The target is the bacterial clan AA aspartic protease of the AF_0612 family.

Target sequence: MGHVFTEIELSNPRDPGLLPVKVTALADTGALMLCIPEHLALQLKLETESEREVSVADGRSKNVPYVGPIRVQFGKRFCFVGALVLGDEVLLGAVPMEDMGLVVSPGRREITPDPASPNIPRARVKSLTGQ

Starting minibinder sequence: DELEVIIEVPDEEMAEYLAELLRWFANRGARGSSRPVSAEELRDLFARYQERYPMTVIIRPIR

A model of the two together, with the target as the first chain:
Amino acid sequence: MGHVFTEIELSNPRDPGLLPVKVTALADTGALMLCIPEHLALQLKLETESEREVSVADGRSKNVPYVGPIRVQFGKRFCFVGALVLGDEVLLGAVPMEDMGLVVSPGRREITPDPASPNIPRARVKSLTGQ
Amino acid sequence: DELEVIIEVPDEEMAEYLAELLRWFANRGARGSSRPVSAEELRDLFARYQERYPMTVIIRPIR
């Protein structure tokens, strides 16, 4: 079982004039969330939403920033997620992969869209107007 | 209090993009917290888009 890397594009929807950043991400279905290094959070000017307690390799806990929103793009698919500011690699966890309908093919060492799972933006911006 | 957000843009793809972005803010609760009602945050967000795209944005409380 090898490591699966893919290119994704990250951008900050709070600042649409800021250039997106292409990064190589490690697909890691053992991780739940998107994880990004601090330097990317700073480059993208991401704002902290909360602090999250995480377990590190030595068994201790630490608090890390949870930042967002972040637009993650893979090919024609995208999602809006938050990320943990943790580590020195971009980890593409289960949440962004599920939101974009992506599958990992470990034998082929690639990530592909699941043809049975369309990633079509489905949102309603209107609430019922009160009168 | 809920907020009513009405966005008019000429481009359906931009409308769906902004709707999905609003969904992220609306669904902060999936991360264990109530979504704060922050009209100021939403106005600041959409003001940046209005600098770049022709759009009308109305944000008001629902009574």

Every structure and binding outcome here is a computed prediction, with no experimental measurement behind it.

What happens when the starting binder takes L21I/W24F/L45N? In its first helix, Leu21 rests on target Pro13, Pro69 and Phe80, and Trp24 lies against target Glu49, Gly68, Pro69, Phe80 and Val81. Leu45, in the second helix, grazes target Pro13 and Arg14.

Result: The modelled interaction gets much weaker, and the starting design remains the parent sequence. The variant cannot be placed reliably on the target. Reshaping one hydrophobic side chain and shrinking another may spoil the fit around target Pro69 and Phe80, though the polar Asn45 could also contribute.

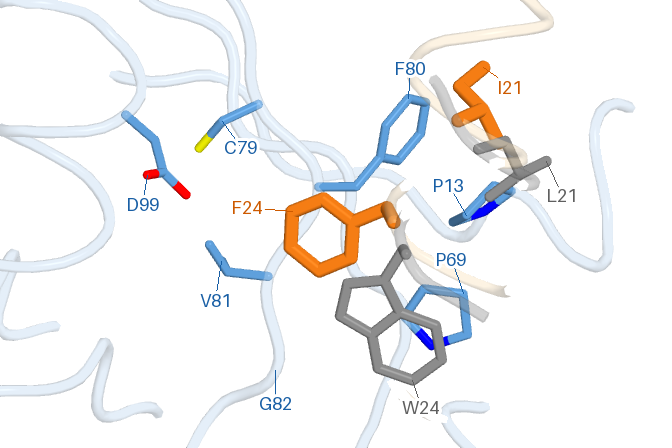
W24F and L21I are overlaid on the parent pose near target Pro13, Pro69 and Phe80, with old side chains gray, new ones orange and target residues blue. Throughout, dashed lines are the polar contacts of just the one model drawn; the text counts only contacts that most of the models share.

What does E2R/S34D do, given that binder Glu2 and Ser34 both lie in loops and make no lasting contact with the target?

Result: Computed binding goes up, and this variant becomes the parent sequence. Neither new residue holds on to the target, but binder Arg35 gains a salt bridge with target Glu49, while also approaching the like-charged target Arg14. Asp34 may help position its neighbour, although the two mutations are not tested separately.

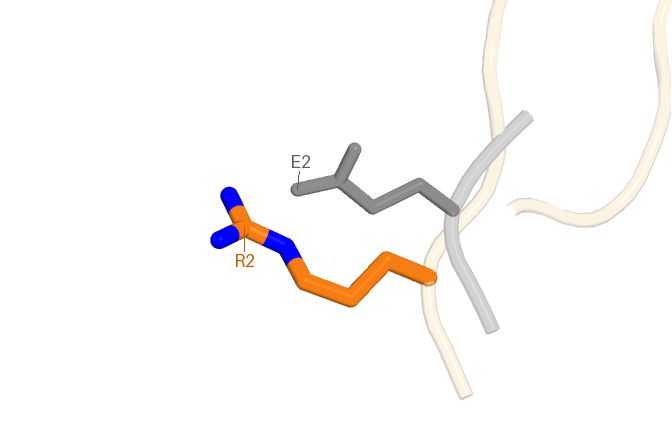
E2R is shown, with no target residue near enough to draw.

How does the first helix respond to R23L/W24R? Arg23 only brushes target Ala123, while Trp24 covers the target patch around Pro69, Phe80 and Val81.

Result: This is a far poorer predicted binder, and the parent sequence stands. No dependable bound arrangement emerges. A likely reason is that a charged, flexible arginine cannot replace a broad aromatic ring on a mostly nonpolar patch, though Leu23 may share the blame.

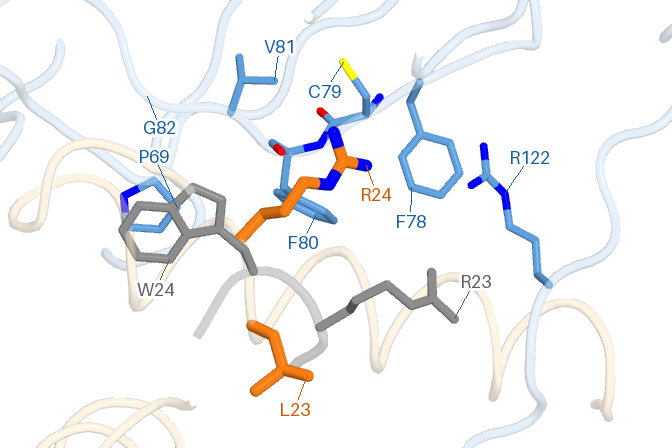
W24R and R23L are superimposed on the parent pose beside target Pro69, Phe78, Phe80 and Val81.

Where does I6S/I7V/E20K lead? On the binder's first strand, Ile6 skims target Ser127 and Ile7 leans on target Val125. In the first helix, Glu20 lies against target Phe78, Phe80 and Arg122.

Result: The modelled interface improves, and all three mutations are carried forward. Val7 makes a main-chain hydrogen bond with target Val125, which Ser6 only grazes. Lys20 lies along target Phe78, Phe80 and Ile120 and hydrogen-bonds to the Phe78 backbone. The salt bridge to target Arg122 passes from binder Glu16 to Glu12, and binder Arg48 loses its bridge to target Asp15. Lysine plausibly suits this spot because its methylenes can cover aromatic rings while its amine reaches a carbonyl, but the strand mutations may matter as much.

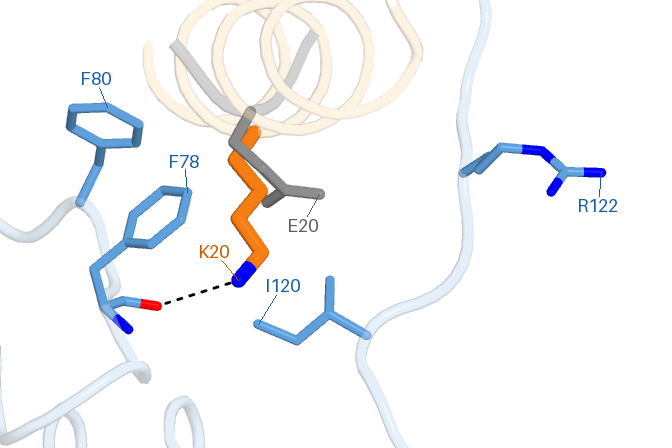
E20K is shown with target Phe78, Phe80, Ile120 and Arg122.

What follows from R2Q/E12Y/E16F? The binder's Arg2 touches target Thr129, and in its first helix Glu12 pairs with target Arg122 while Glu16 meets target Ile120.

Result: Computed binding goes down, so the variant is set aside. Phe16 reaches target Phe78, Pro121 and Ala123, and Lys20 trades target Ile120 for a salt bridge with target Asp99. However, Gln2 and Tyr12 both disengage. The added aromatic packing apparently does not repay the lost contacts, among them the charge pair with target Arg122.

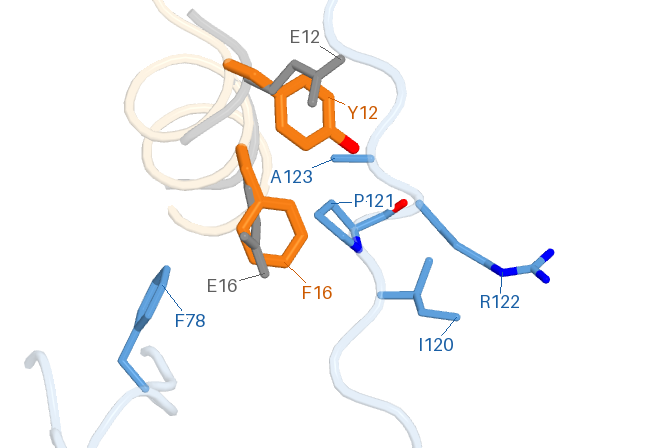
E16F and E12Y appear with target Phe78 and Ile120 through Ala123.

Which way does E4P/A15K/D34E move the design? The binder's strand residue Glu4 sits against target Ser127, while Ala15 in the first helix and Asp34 in the loop lightly touch target Ala123 and Glu49, respectively.

Result: The variant is expected to be a weaker binder and is dropped. It docks differently, with none of the new residues in steady contact. Proline lacks a backbone NH and restricts the chain, so it may disturb the strand, though its effect is not isolated.

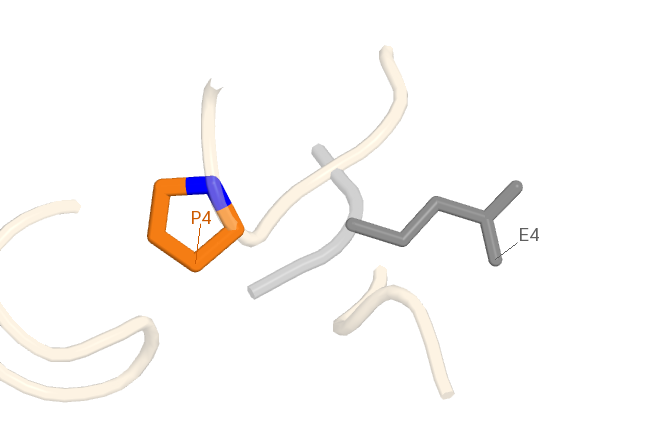
E4P is shown with the parent binder laid onto the variant's pose and no target residue within drawing range.

What about E4V/F25L/R31M? Binder Glu4 contacts target Ser127. In the first helix, Phe25 presses on target Arg14 and Pro69, and the backbone of Arg31 hydrogen-bonds to target Arg52.

Result: The modelled interface deteriorates, and the parent sequence is kept. Met31 retains the backbone bond and adds packing on target Tyr66, but Val4 and Leu25 hardly reach the target. Binder Lys20 also lets go of target Ile120, and Arg35 loses a hydrogen bond to the target Thr48 backbone. Leucine may be too small to fill the place of the phenyl ring.

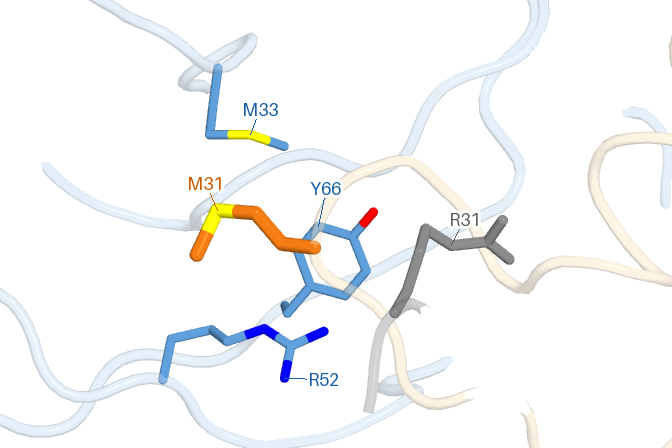
R31M is drawn among target Met33, Arg52 and Tyr66.

How does R31Y fare alone, at a binder position whose backbone hydrogen-bonds to target Arg52?

Result: Computed binding is essentially unchanged, and the mutation is not adopted. Tyr31 keeps the hydrogen bond, which needs no particular side chain, and settles against target Tyr66, while binder Lys20 loses target Ile120. The gain and loss may cancel, or both may be minor.

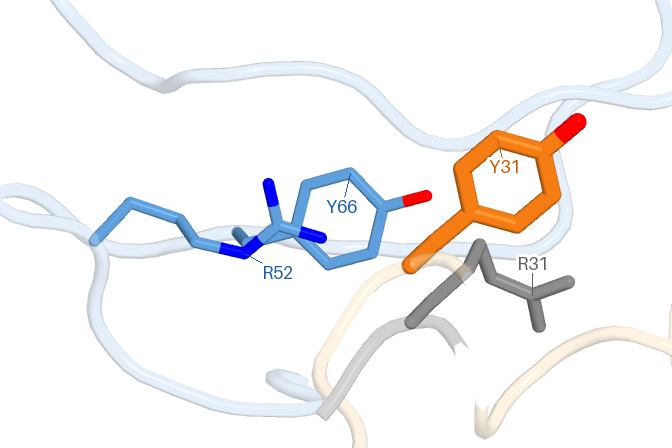
R31Y is shown beside target Arg52 and Tyr66.

What comes of F25Q/A26V/R31E in the first helix? Phe25 covers target Arg14 and Pro69, Ala26 meets target Leu128, and Arg31 bonds through its backbone to target Arg52.

Result: The modelled interaction gets far weaker, leaving the parent sequence in place. No trustworthy pose is found, so the new contacts are unknown. A polar glutamine may forfeit the ring's packing, and the branched valine may crowd its site or destabilize the helix.

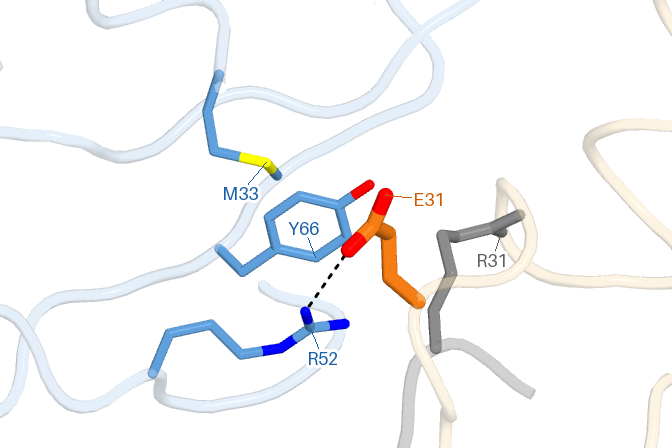
R31E appears with target Met33, Arg52 and Tyr66.

What do the charge reversals E4K/R28E bring? Binder Glu4 rests on target Ser127. Arg28, in the first helix, forms a salt bridge with target Glu49 but also lies near the positive target Arg14.

Result: The variant is a poorer predicted binder and is not kept. The binder shifts, Lys4 makes no lasting contact, and Glu28 merely brushes target Tyr66. Binder Lys20, Arg31 and Arg35 lose their respective contacts with target Ile120, Arg52 and Thr48. Pairing with target Glu49 seems to be worth more than relieving repulsion from Arg14, although Lys4 complicates that reading.

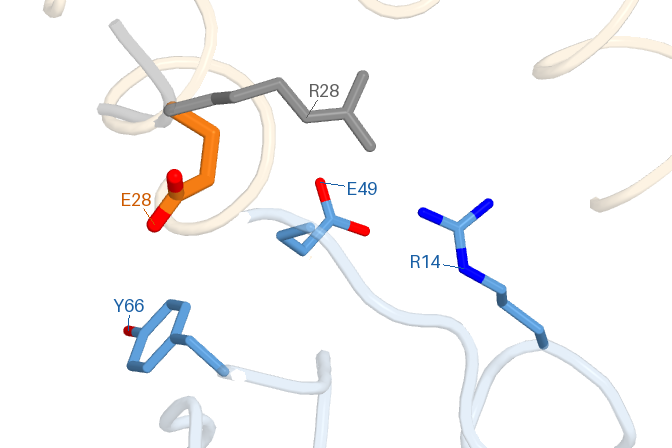
R28E is shown with target Arg14, Glu49 and Tyr66.

How does E16R/L21V play out? Both sites are in the binder's first helix, where Glu16 touches target Ile120 and Leu21 nestles among target Pro13, Pro69 and Phe80.

Result: Computed binding goes down sharply, and the parent sequence stays. The variant has no well-defined position on the target. Valine is shorter than leucine and, like the isoleucine tried earlier, branches next to the backbone, so it may fit both the patch and the helix less well. An effect of Arg16 cannot be excluded.

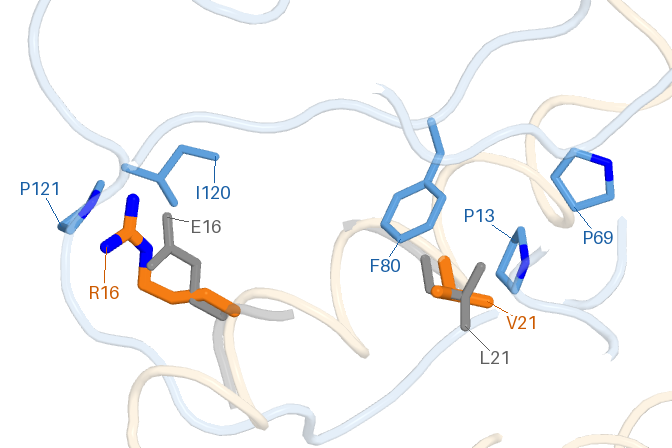
L21V and E16R are drawn with target Pro13, Pro69, Phe80 and Ile120.

What is the effect of V5F/V37A/R48F? Binder Val5 pairs its strand backbone with target Lys126 and touches target Leu128, and the loop residue Val37 skims the target's C-terminal tail. Arg48, in the second helix, hydrogen-bonds to the target Arg14 backbone and lies on target Pro16.

Result: The modelled interface deteriorates severely, and the mutations are discarded. With no credible complex to inspect, the cause is uncertain. Phenylalanine may be too bulky at position 5, and at position 48 it cannot supply a side-chain hydrogen bond.

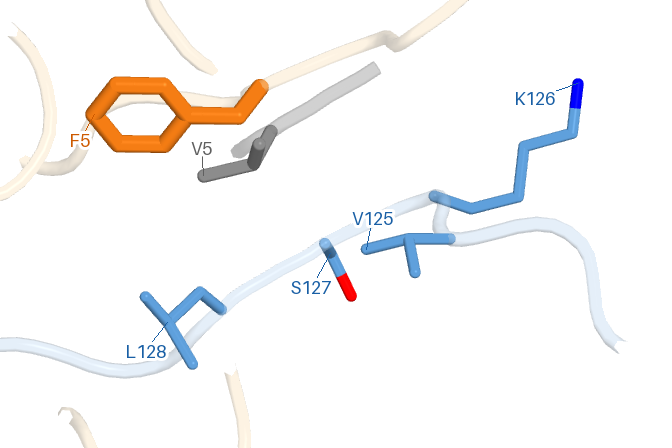
V5F is overlaid on the parent pose alongside target Val125 through Leu128.

What should we expect from K20Q/R31M/Y49E? Binder Lys20 engages target Phe78, Phe80 and Ile120, and Arg31 bonds to target Arg52. Tyr49, in the second helix, lies over target Pro13 and Pro16 and hydrogen-bonds to the Pro13 backbone.

Result: This variant is expected to be a much weaker binder, so the parent sequence holds. In a shifted pose, Gln20 bonds to the target Phe80 backbone, Met31 meets target Leu32, Met33 and Leu84, and Glu49 pairs with target Arg14. Other salt bridges form, but binder Arg2 and Glu12 lose target Thr129 and Arg122. The new charge pairs may be poor compensation for a tyrosine ring seated on prolines.

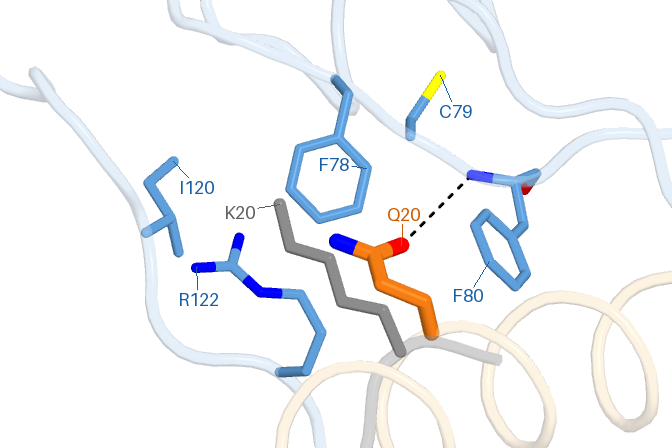
K20Q appears with target Phe78, Phe80, Ile120 and Arg122.

Where does S6I/L18F/R31Y leave the design? Ser6 in the binder's strand and Leu18 in its first helix both graze target Val125, while Arg31 makes its backbone bond to target Arg52.

Result: The modelled interaction gets stronger, making this the parent sequence. Tyr31 lies against target Tyr66, the restored Ile6 just reaches target Val125, and Phe18 has no persistent target contact. Since R31Y alone makes little difference, the gain probably involves the other mutations. Isoleucine favors strands and phenylalanine might fill out the binder's core, but the interface contacts do not settle the matter.

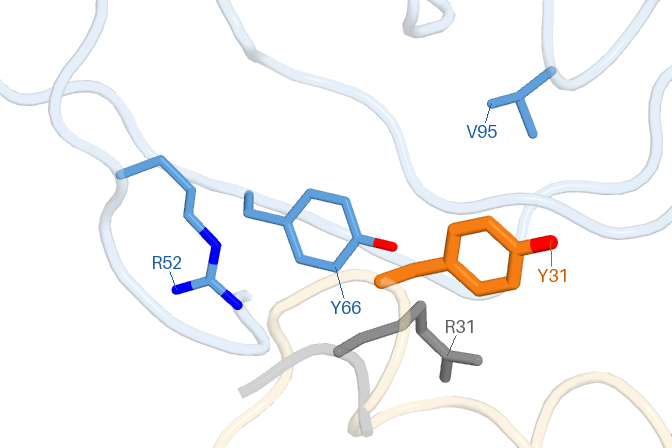
R31Y is shown with target Arg52, Tyr66 and Val95.

How does K20E/F25L/R35G compare? Binder Lys20 bonds to the target Phe78 backbone and covers the nearby rings, Phe25 rests on target Arg14 and Pro69, and the loop residue Arg35 bridges to target Glu47 and Glu49.

Result: Computed binding goes down, and nothing is carried forward. The pose shifts, and Glu20 keeps the aromatic packing but exchanges its bond to target Phe78 for one to Ala123 and sits near the negative target Asp99. Leu25 scarcely touches target Arg14, and Gly35 has no steady contact. Charge repulsion, thinner packing and lost salt bridges could each contribute.

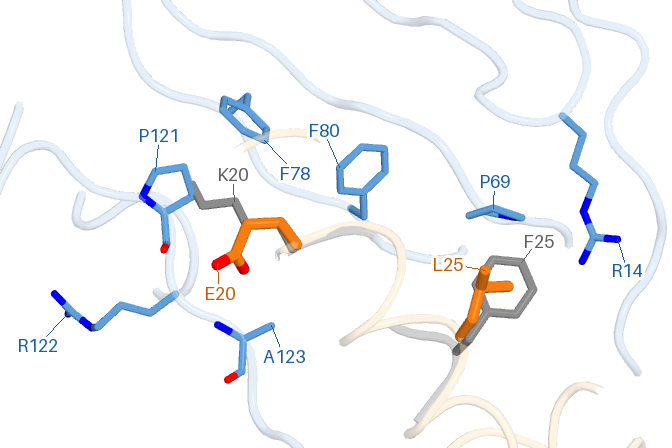
K20E and F25L are drawn with target Arg14, Pro69, Phe78, Phe80 and Arg122.

What happens with R2Q/E16R/L42A? Binder Arg2 lies on target Thr129, Glu16 contacts target Phe78 and Ile120, and Leu42 in the second helix brushes target Leu128.

Result: A poorer predicted binder emerges, and the parent sequence is retained. Gln2 and Arg16 make only glancing contacts, and Ala42 makes no steady one. Binder Glu4 gains a salt bridge with target Arg124, and Arg28 a backbone hydrogen bond to target Tyr66, but these apparently fail to offset the looser packing.

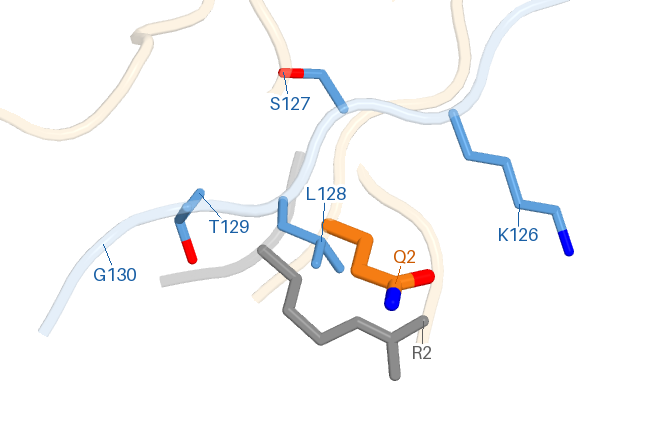
R2Q appears beside target Lys126 through Gly130.

What does E8T do at a site on the binder's first strand where glutamate has no stable target contact?

Result: The variant is a better predicted binder and becomes the parent sequence. Thr8 has no stable target contact either, so the contacts offer no explanation. Threonine's preference for strands may help the binder hold its shape.

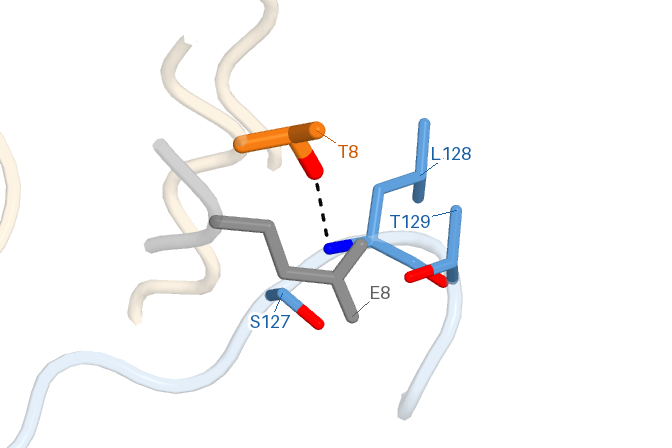
E8T is shown with target Ser127, Leu128 and Thr129.

How does the binder take K20W/L21I/L45W? Its Lys20 lies on target Phe78 and Phe80 and bonds to the Phe78 backbone, Leu21 sits among target Pro13, Pro69 and Phe80, and Leu45 leans on target Arg14.

Result: The modelled interaction gets much weaker, and the variant is rejected. No convincing docked structure is obtained. The tryptophans may overcrowd occupied sites, and Ile21 again puts a beta-branched side chain in leucine's place.

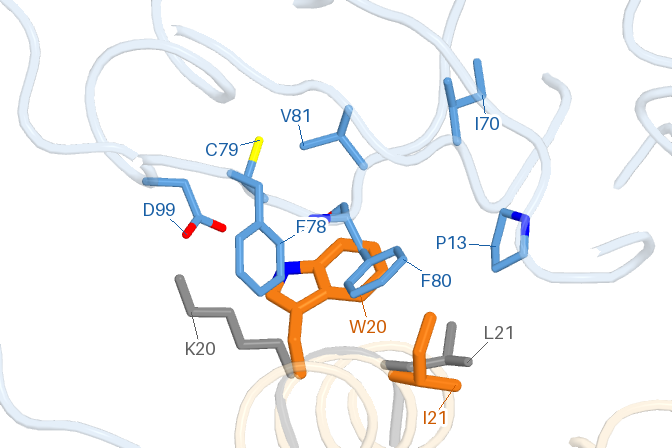
K20W and L21I are superimposed on the parent pose near target Pro13, Phe78, Phe80 and Asp99.

The best design overall carries E2R/I7V/T8 in place of Glu8, together with L18F/E20K/R31Y/S34D, and position 6 is back to isoleucine. It is expected to be a far stronger binder than the start, and its interface is modelled with confidence.

Final sequence: DRLEVIVTVPDEEMAEYFAKLLRWFANRGAYGSDRPVSAEELRDLFARYQERYPMTVIIRPIR

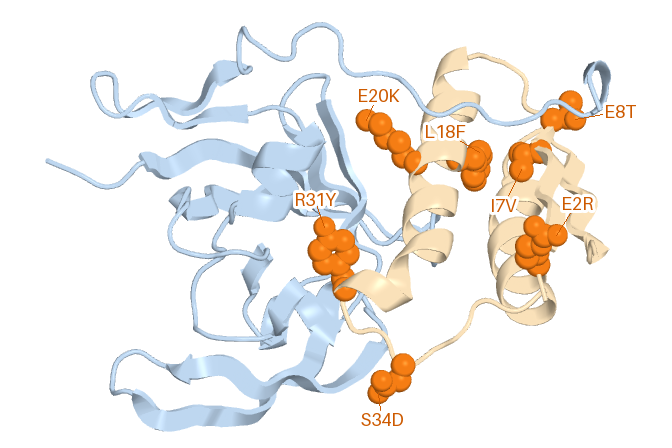
The whole final complex shows the target in pale blue and the binder in pale orange, with side chains that differ from the start as orange spheres.

The predictions favor a first helix that lays hydrophobic side chains across target Pro13, Pro69 and Phe80: leucine at 21, tryptophan at 24 and phenylalanine at 25, flanked by the untested Tyr17. Lysine appears to suit position 20, combining packing with a hydrogen bond to the target Phe78 backbone. Around this centre, they favor arginines at binder positions 28 and 35 facing the target's acidic Glu47 and Glu49 patch, and binder Arg48 and Tyr49 against the target loop from Pro13 to Pro16. Position 31 accepts arginine or tyrosine.

They disfavor beta-branched residues at binder position 21, smaller or polar replacements at 24 and 25, acids at 20, 28 and 49, and proline at 4 or added bulk at 5. These warnings come from variants with several mutations, so they are firmest at positions 21, 24 and 25, where every variant that replaces the original side chain lowers computed binding.